# Mutating a nanobody against a Micromonosporaceae transcriptional regulator

The target is a Micromonosporaceae protein annotated as "transcriptional regulatory protein, C terminal", possibly one domain of a longer chain.

Target sequence: MTVAIPSQRTAPEVWIDVAARQVIRGGREVPLTRLEFDLLVFLARHPRRVFTRDHLLRSVWGYAIAGPRSVDVHIRRLRGKLVTPVVRTIYGVGYRLEDEAPITVVAD

Starting nanobody: QLQLVESGGGLVQAGGSMRLSCAASRNIINDPAGWHRQAPGKQRELVAKIIRTLTYYADSVKGRFTISRDNTKNTVYLQMNSLKVEDTAVYYCAALDYEEELWYWGQGTQVTVSS

In silico complex, binder last:
Amino acid sequence: MTVAIPSQRTAPEVWIDVAARQVIRGGREVPLTRLEFDLLVFLARHPRRVFTRDHLLRSVWGYAIAGPRSVDVHIRRLRGKLVTPVVRTIYGVGYRLEDEAPITVVAD
Amino acid sequence: QLQLVESGGGLVQAGGSMRLSCAASRNIINDPAGWHRQAPGKQRELVAKIIRTLTYYADSVKGRFTISRDNTKNTVYLQMNSLKVEDTAVYYCAALDYEEELWYWGQGTQVTVSS
């Protein structure tokens, strides 16, 4: 227990540098693949909205042929790499950004 | 233990400028840091934060305030320009100790903007 200074525990923030395509968590860069980064940015730019797997495929994967399971795999990879909870599963529907996610998007 | 000491506050006329300093007891180059403020009767609010070269500002101060750091001096700055009476508050420096995952806070410095 730290006794010398008033302090408050909190999950490390996730910073997204869109221009540099870089994610920083608590001072360390988190390397993401192109699709992982694009998926994270898409969700972070549309808080409070639930997206179906098909919607995410169209918006993030574009014209690439991929199944809905590819979305699930990439969400799982993001969760493992970020550790900080930023994506919520809406069972039977899809995914959304966590309410009050500790995430900062820096655009340009 | 990370210790933070704010300085540079005081009285300033509306439209004026002021620079706050936050000296850290060790190197914080890789640690997120920021400034928060609390006006009387209000909740503490984020003003600005920085990690490495990335910065983020509250809408109420964007364009008027600049956060920066000098890693050779273990110091974080808040340059405040075009000050308004509503900027009057106690300003607190904060930094996250990355290894402990624990935020440390300074004791605060009063900024008073008179009309």

The site on the target includes an N-terminal stretch from Met1 to Arg9, strand residues such as Trp15, Asp17, Ile24, Thr104 and Val106, and the loop residues Glu13, Gly26 and Gly27. All structures and changes in binding described here are predictions, not measurements.

Each step mutates the template, meaning the best binder so far, and residues are numbered sequentially along each chain rather than by an antibody scheme. The starting nanobody has no reliable placement on the target.

## Step 1: Lys54, Ile96 and His102

With lysine in place of Leu54, isoleucine in place of Leu96 and histidine in place of Leu102, the binder scores below the template. Two leucines in the binding loops CDR2 and CDR3 become polar, but neither design docks reliably, so no contacts explain the result.

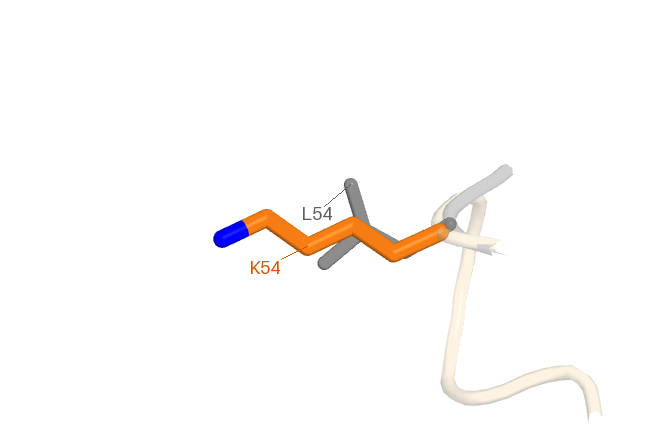
Lysine (orange) replaces Leu54 (gray), with the old binder laid onto the new pose and no target residue (otherwise blue) near enough to draw. Dashes in these pictures mark polar contacts in a single prediction; the text follows the consensus of the predictions, so the two can differ.

## Step 2: Arg49, Gly55 and Leu98

Arginine in place of Lys49, glycine in place of Thr55 and leucine in place of Tyr98 together score below the template. CDR2 keeps its charge and gains flexibility, while CDR3 loses a ring. The placement remains uncertain.

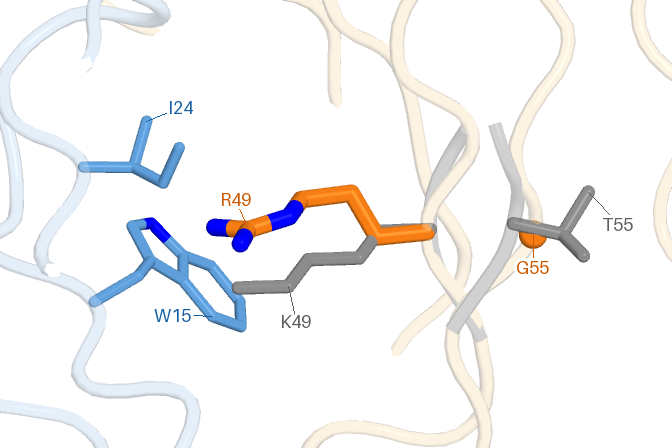
New Arg49 and Gly55 near target Trp15 and Ile24, with the old binder laid onto the new pose.

## Step 3: Phe51, Lys52 and Phe98

A variant with phenylalanine in place of Ile51, lysine in place of Arg52 and phenylalanine in place of Tyr98 scores below the template. Adding a ring, shortening a basic side chain and removing a hydroxyl yields no dependable interface.

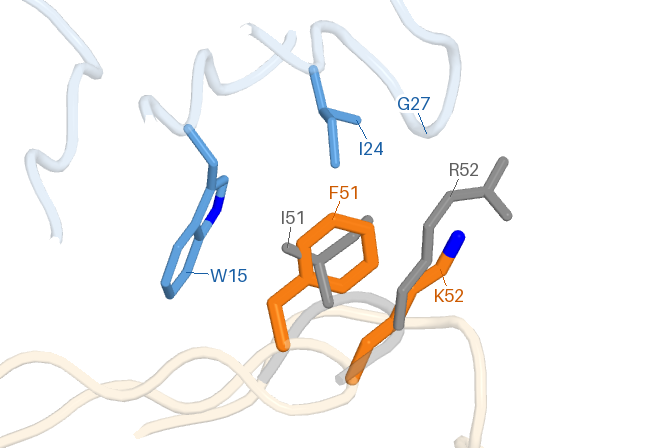
New Phe51 and Lys52 with target Trp15, Ile24 and Gly27.

## Step 4: Met49

Methionine in place of Lys49 scores below the template. The side chain stays long and flexible but loses its charge, which may matter, although there is no trustworthy pose to show how.

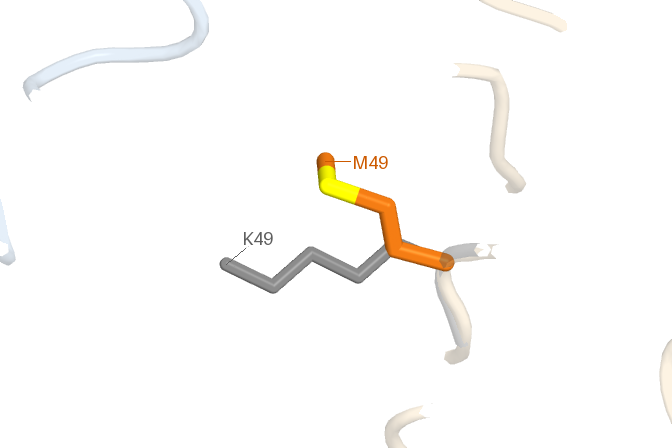
Methionine replaces Lys49, with the old binder laid onto the new pose and no target residue nearby.

## Step 5: Gln49

Glutamine in place of Lys49 also scores below the template. A neutral hydrogen-bonding group apparently cannot stand in for lysine either, and the pose is still unresolved.

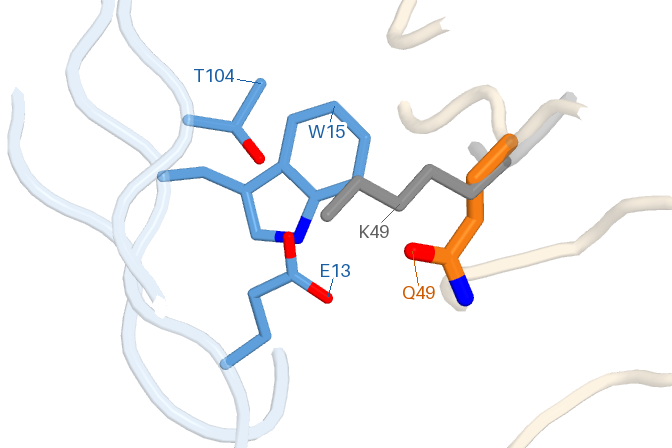
Glutamine replaces Lys49 beside target Glu13, Trp15 and Thr104.

## Step 6: Lys30, Met56 and Ser96

This step puts lysine in place of Asn30, methionine in place of Tyr56 and serine in place of Leu96, and it scores below the template. CDR1 gains a charge, CDR2 loses a ring and CDR3 loses nonpolar bulk. Without a settled pose, the cause is unclear.

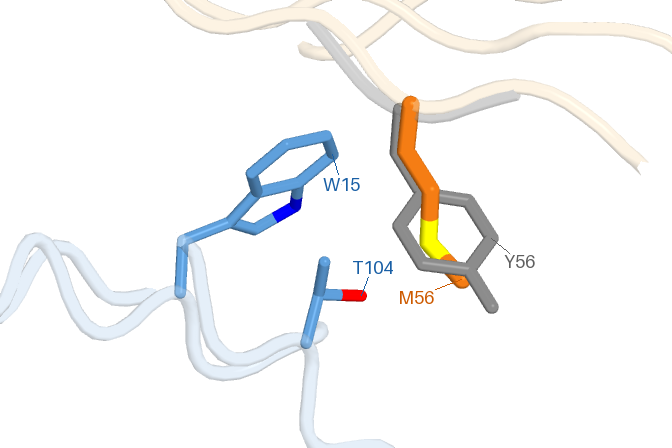
Methionine replaces Tyr56 beside target Trp15 and Thr104.

## Step 7: Ile52

With isoleucine in place of Arg52, the design scores below the template. A long cation in CDR2 becomes a branched hydrocarbon, with no reliable contacts to interpret. The starting nanobody remains the template.

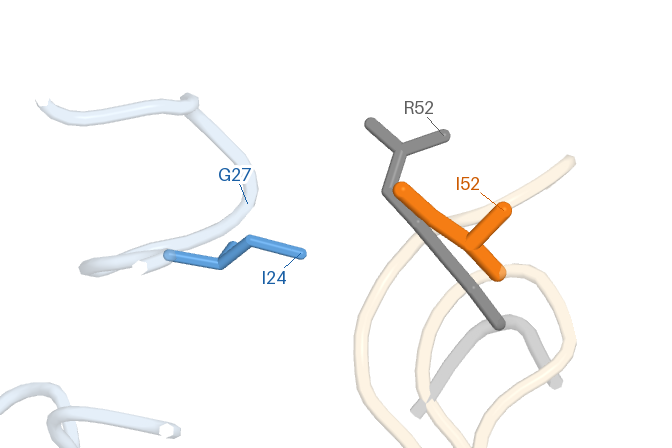
Isoleucine replaces Arg52 near target Ile24 and Gly27.

## Step 8: Gln32, Phe51 and Lys100

Glutamine in place of Pro32, phenylalanine in place of Ile51 and lysine in place of Glu100 together score far above the template. A defined pose now appears. Gln32 in CDR1 lies against target Trp15 and hydrogen-bonds to it, something proline's side chain cannot do. Phe51 in CDR2 rests on target Trp15, Ile24 and Gly27, a largely nonpolar patch suited to a broad ring. Lys100 in CDR3 only grazes target Arg9.

This step cannot apportion the credit, though Phe51 in different company was not enough in step 3. All three mutations carry forward.

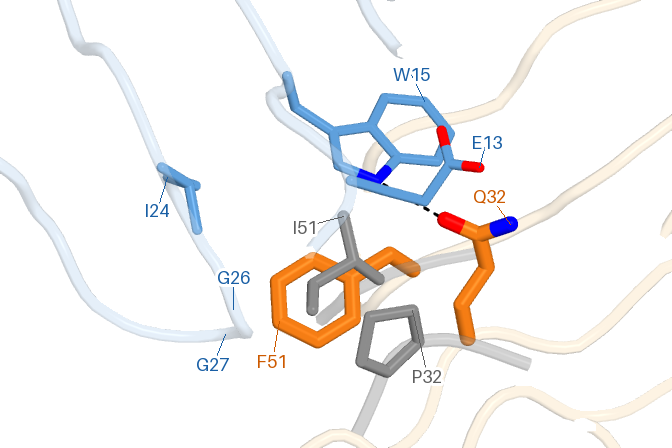
New Phe51 and Gln32 with target Glu13, Trp15, Ile24, Gly26 and Gly27.

## Step 9: Leu50

Leucine in place of Ile50 scores above the template and is kept. Either isomer merely brushes target Trp15, and binder Arg52 loses a hydrogen bond to the backbone of target Gly27. The contacts do not explain the gain.

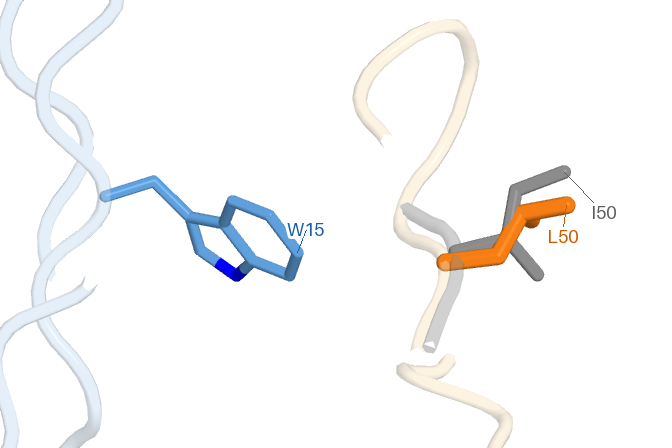
Leucine replaces Ile50 near target Trp15.

## Step 10: Phe50, Met51 and Val98

With phenylalanine in place of Leu50, methionine in place of Phe51 and valine in place of Tyr98, the binder scores far below the template. The defined pose disappears. In the template, Phe51 covers the patch at target Trp15, while Tyr98 hydrogen-bonds to that tryptophan and lies over target Gly26 and Gly27. Glycines leave backbone exposed for flat rings to rest on, so losing either ring could be costly, as could extra bulk at position 50.

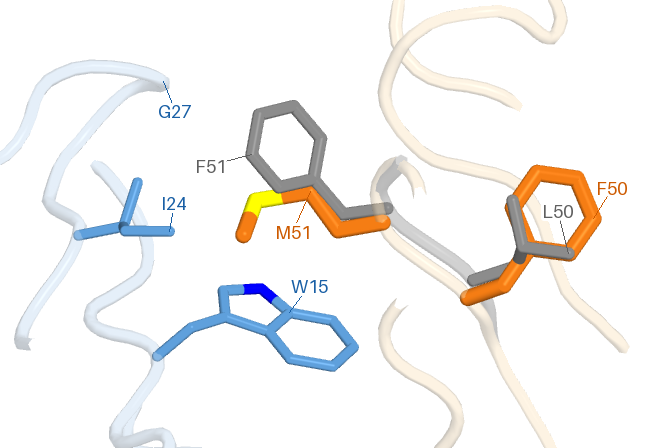
New Met51 and Phe50 with target Trp15, Ile24 and Gly27.

## Step 11: Ile54, Ser96 and Thr101

Combining isoleucine in place of Leu54, serine in place of Leu96 and threonine in place of Glu101 scores far below the template. Leu54 normally nestles against target Trp15, Asp17 and Val106, and Leu96 against target Glu13, whereas Glu101 has no consistent partner. Altered branching at 54 or a smaller side chain at 96 may explain why the variant no longer docks reliably.

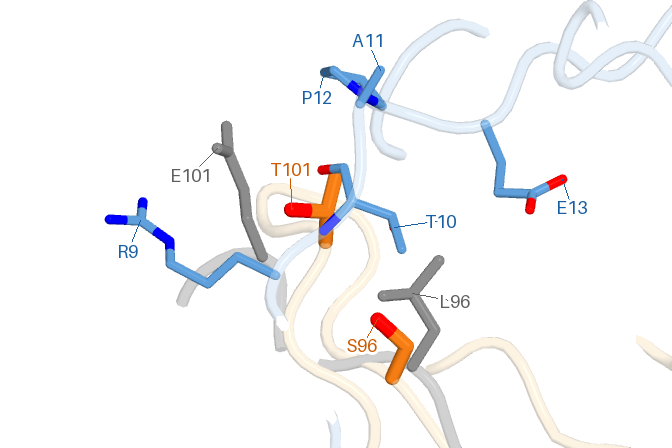
New Thr101 and Ser96 near target Arg9 through Glu13, with the variant laid onto the template's pose.

## Step 12: Gly52, Val54 and Phe56

The design with glycine in place of Arg52, valine in place of Leu54 and phenylalanine in place of Tyr56 scores far below the template. Its placement becomes uncertain. Valine shortens the reach of position 54, and phenylalanine removes the hydroxyl from a ring that meets target Trp15 and Thr104. Arg52 only skims target Gly27, but glycine could loosen CDR2. Any of these might contribute.

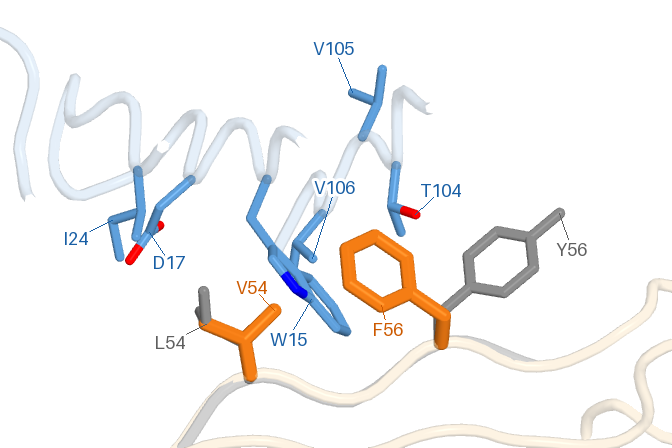
New Val54 and Phe56 near target Trp15, Asp17, Thr104 and Val106, with the variant laid onto the template's pose.

## Step 13: Trp55, Thr98 and Arg104

Tryptophan in place of Thr55, threonine in place of Tyr98 and arginine in place of Tyr104 score far below the template, leaving no clear pose. Binder Thr55 makes only glancing contact with target Trp15 and Val106, and binder Tyr104 has no persistent partner. Losing the Tyr98 ring is therefore a plausible cause, though a bulky Trp55 could also interfere.

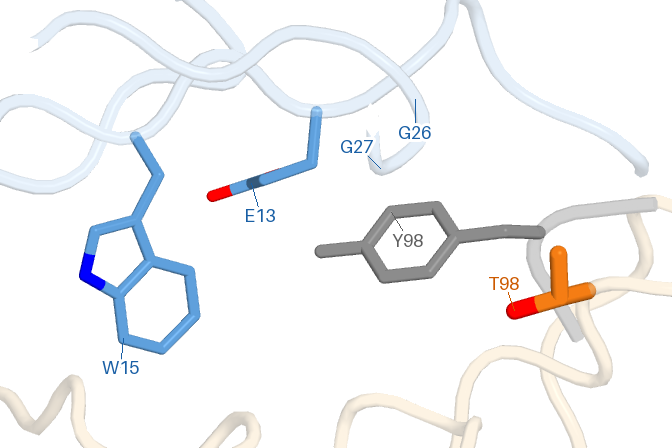
Threonine replaces Tyr98 near target Glu13, Trp15, Gly26 and Gly27.

## Step 14: Thr98, Trp100 and Trp101

With threonine in place of Tyr98 and tryptophan in place of both Lys100 and Glu101, the variant scores far below the template. Docking again becomes unreliable. Neither charged residue holds a steady contact in the template, which points toward position 98 and its packing on the target glycines. Two large rings could also reshape CDR3, so the cause is not isolated.

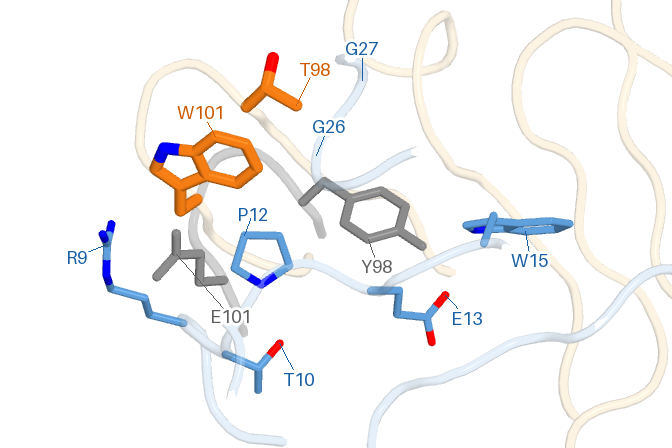
New Trp101 and Thr98 with target Arg9, Glu13, Trp15, Gly26 and Gly27.

## Step 15: Asn49

Asparagine in place of Lys49 scores far below the template, and this single mutation costs the binder its defined pose. Lys49 forms a salt bridge with target Glu13, lies along target Trp15 and Thr104, and hydrogen-bonds to that threonine. Short, neutral asparagine probably cannot do all these jobs. The longer methionine and glutamine also fell short in the starting background, suggesting that length alone is not enough.

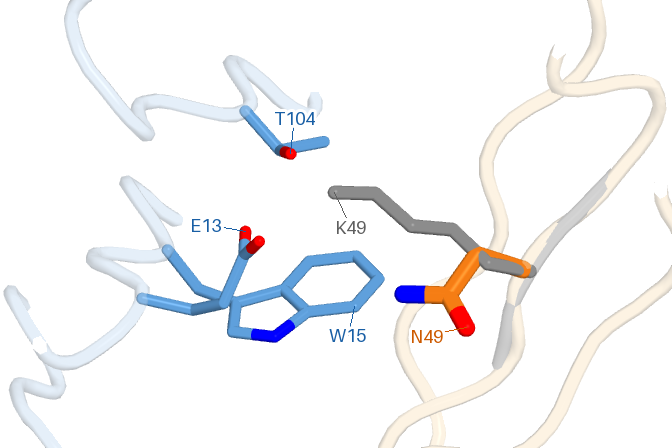
Asparagine replaces Lys49 near target Glu13, Trp15 and Thr104, with the variant laid onto the template's pose.

## Step 16: Lys30, Ile50 and Phe98

With lysine in place of Asn30, isoleucine in place of Leu50 and phenylalanine in place of Tyr98, the binder scores above the template, and all three mutations are kept. Phe98 gives up the hydrogen bond to target Trp15 but still covers target Gly26 and Gly27, suggesting that the ring matters more than the hydroxyl.

Position 30 has no stable contact before or after. Ile50 still only brushes target Trp15, while binder Arg52 regains its hydrogen bond to the backbone of target Gly27. Since leucine was favored in step 9, that restored bond is no sure explanation.

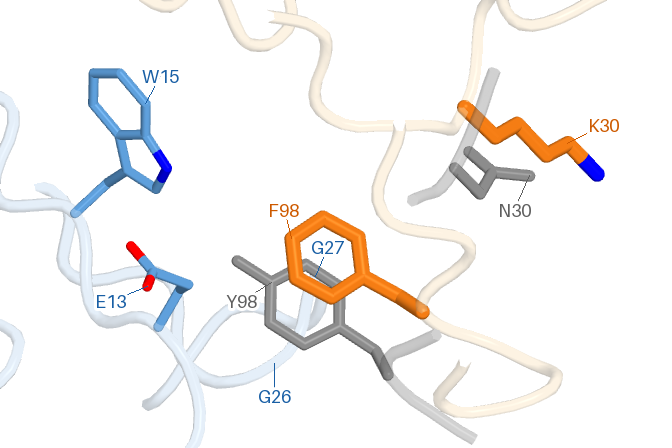
New Phe98 and Lys30 with target Glu13, Trp15, Gly26 and Gly27.

## Step 17: Ile51

Isoleucine in place of Phe51 scores far below the template and is discarded. Without the ring against target Trp15, Ile24 and Gly27, the binder has no dependable placement. This reversal isolates one mutation from step 8: the modelled interface needs Phe51 here, probably because isoleucine cannot span the same surface.

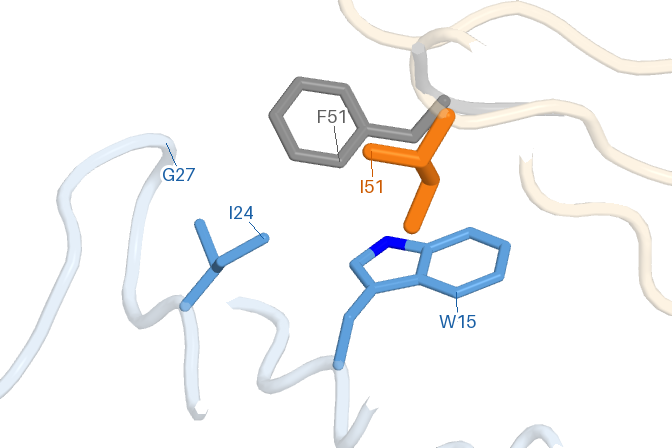
Isoleucine replaces Phe51 near target Trp15, Ile24 and Gly27, with the variant laid onto the template's pose.

## The resulting design

The best design comes from step 16: QLQLVESGGGLVQAGGSMRLSCAASRNIIKDQAGWHRQAPGKQRELVAKIFRTLTYYADSVKGRFTISRDNTKNTVYLQMNSLKVEDTAVYYCAALDFEKELWYWGQGTQVTVSS

It differs from the start by Lys30, Gln32, Phe51, Phe98 and Lys100 and scores far above it. Its interface is predicted with moderate confidence.

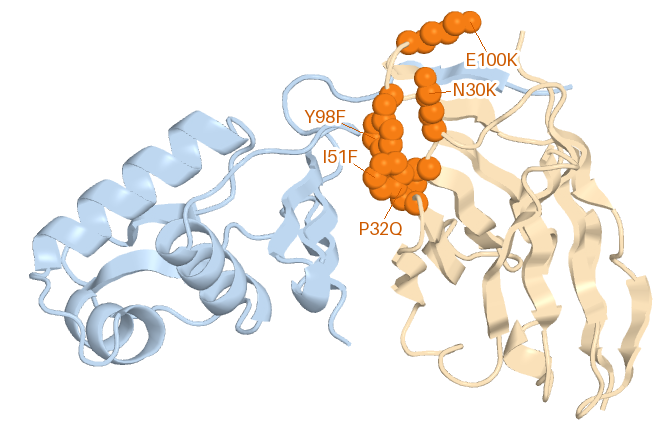
The whole complex, with the target pale blue, the binder pale orange and side chains that differ from the start as orange spheres.

## What this target wants from a binder

The predictions favor surrounding target Trp15 with binder residues 32, 49, 51, 54 and 56. Single mutations give the firmest support to an aromatic ring at 51 and a long, positive lysine at 49 that reaches target Glu13. Grouped mutations suggest a hydrogen-bonding glutamine at 32, leucines at 54 and 96, tyrosine at 56, and a ring at 98 over the target glycines.

The final model also grips the target's N-terminal stretch. Binder Glu101, Trp103 and Trp105 pair backbone to backbone with target Ser7, Ile5 and Val3, respectively, and Glu101 now forms a salt bridge with target Arg9.

For predicted binding, it seems best to preserve that pairing and to avoid neutralizing Lys49, shrinking the leucines at 54 and 96, or putting nonaromatic side chains at 51 and 98.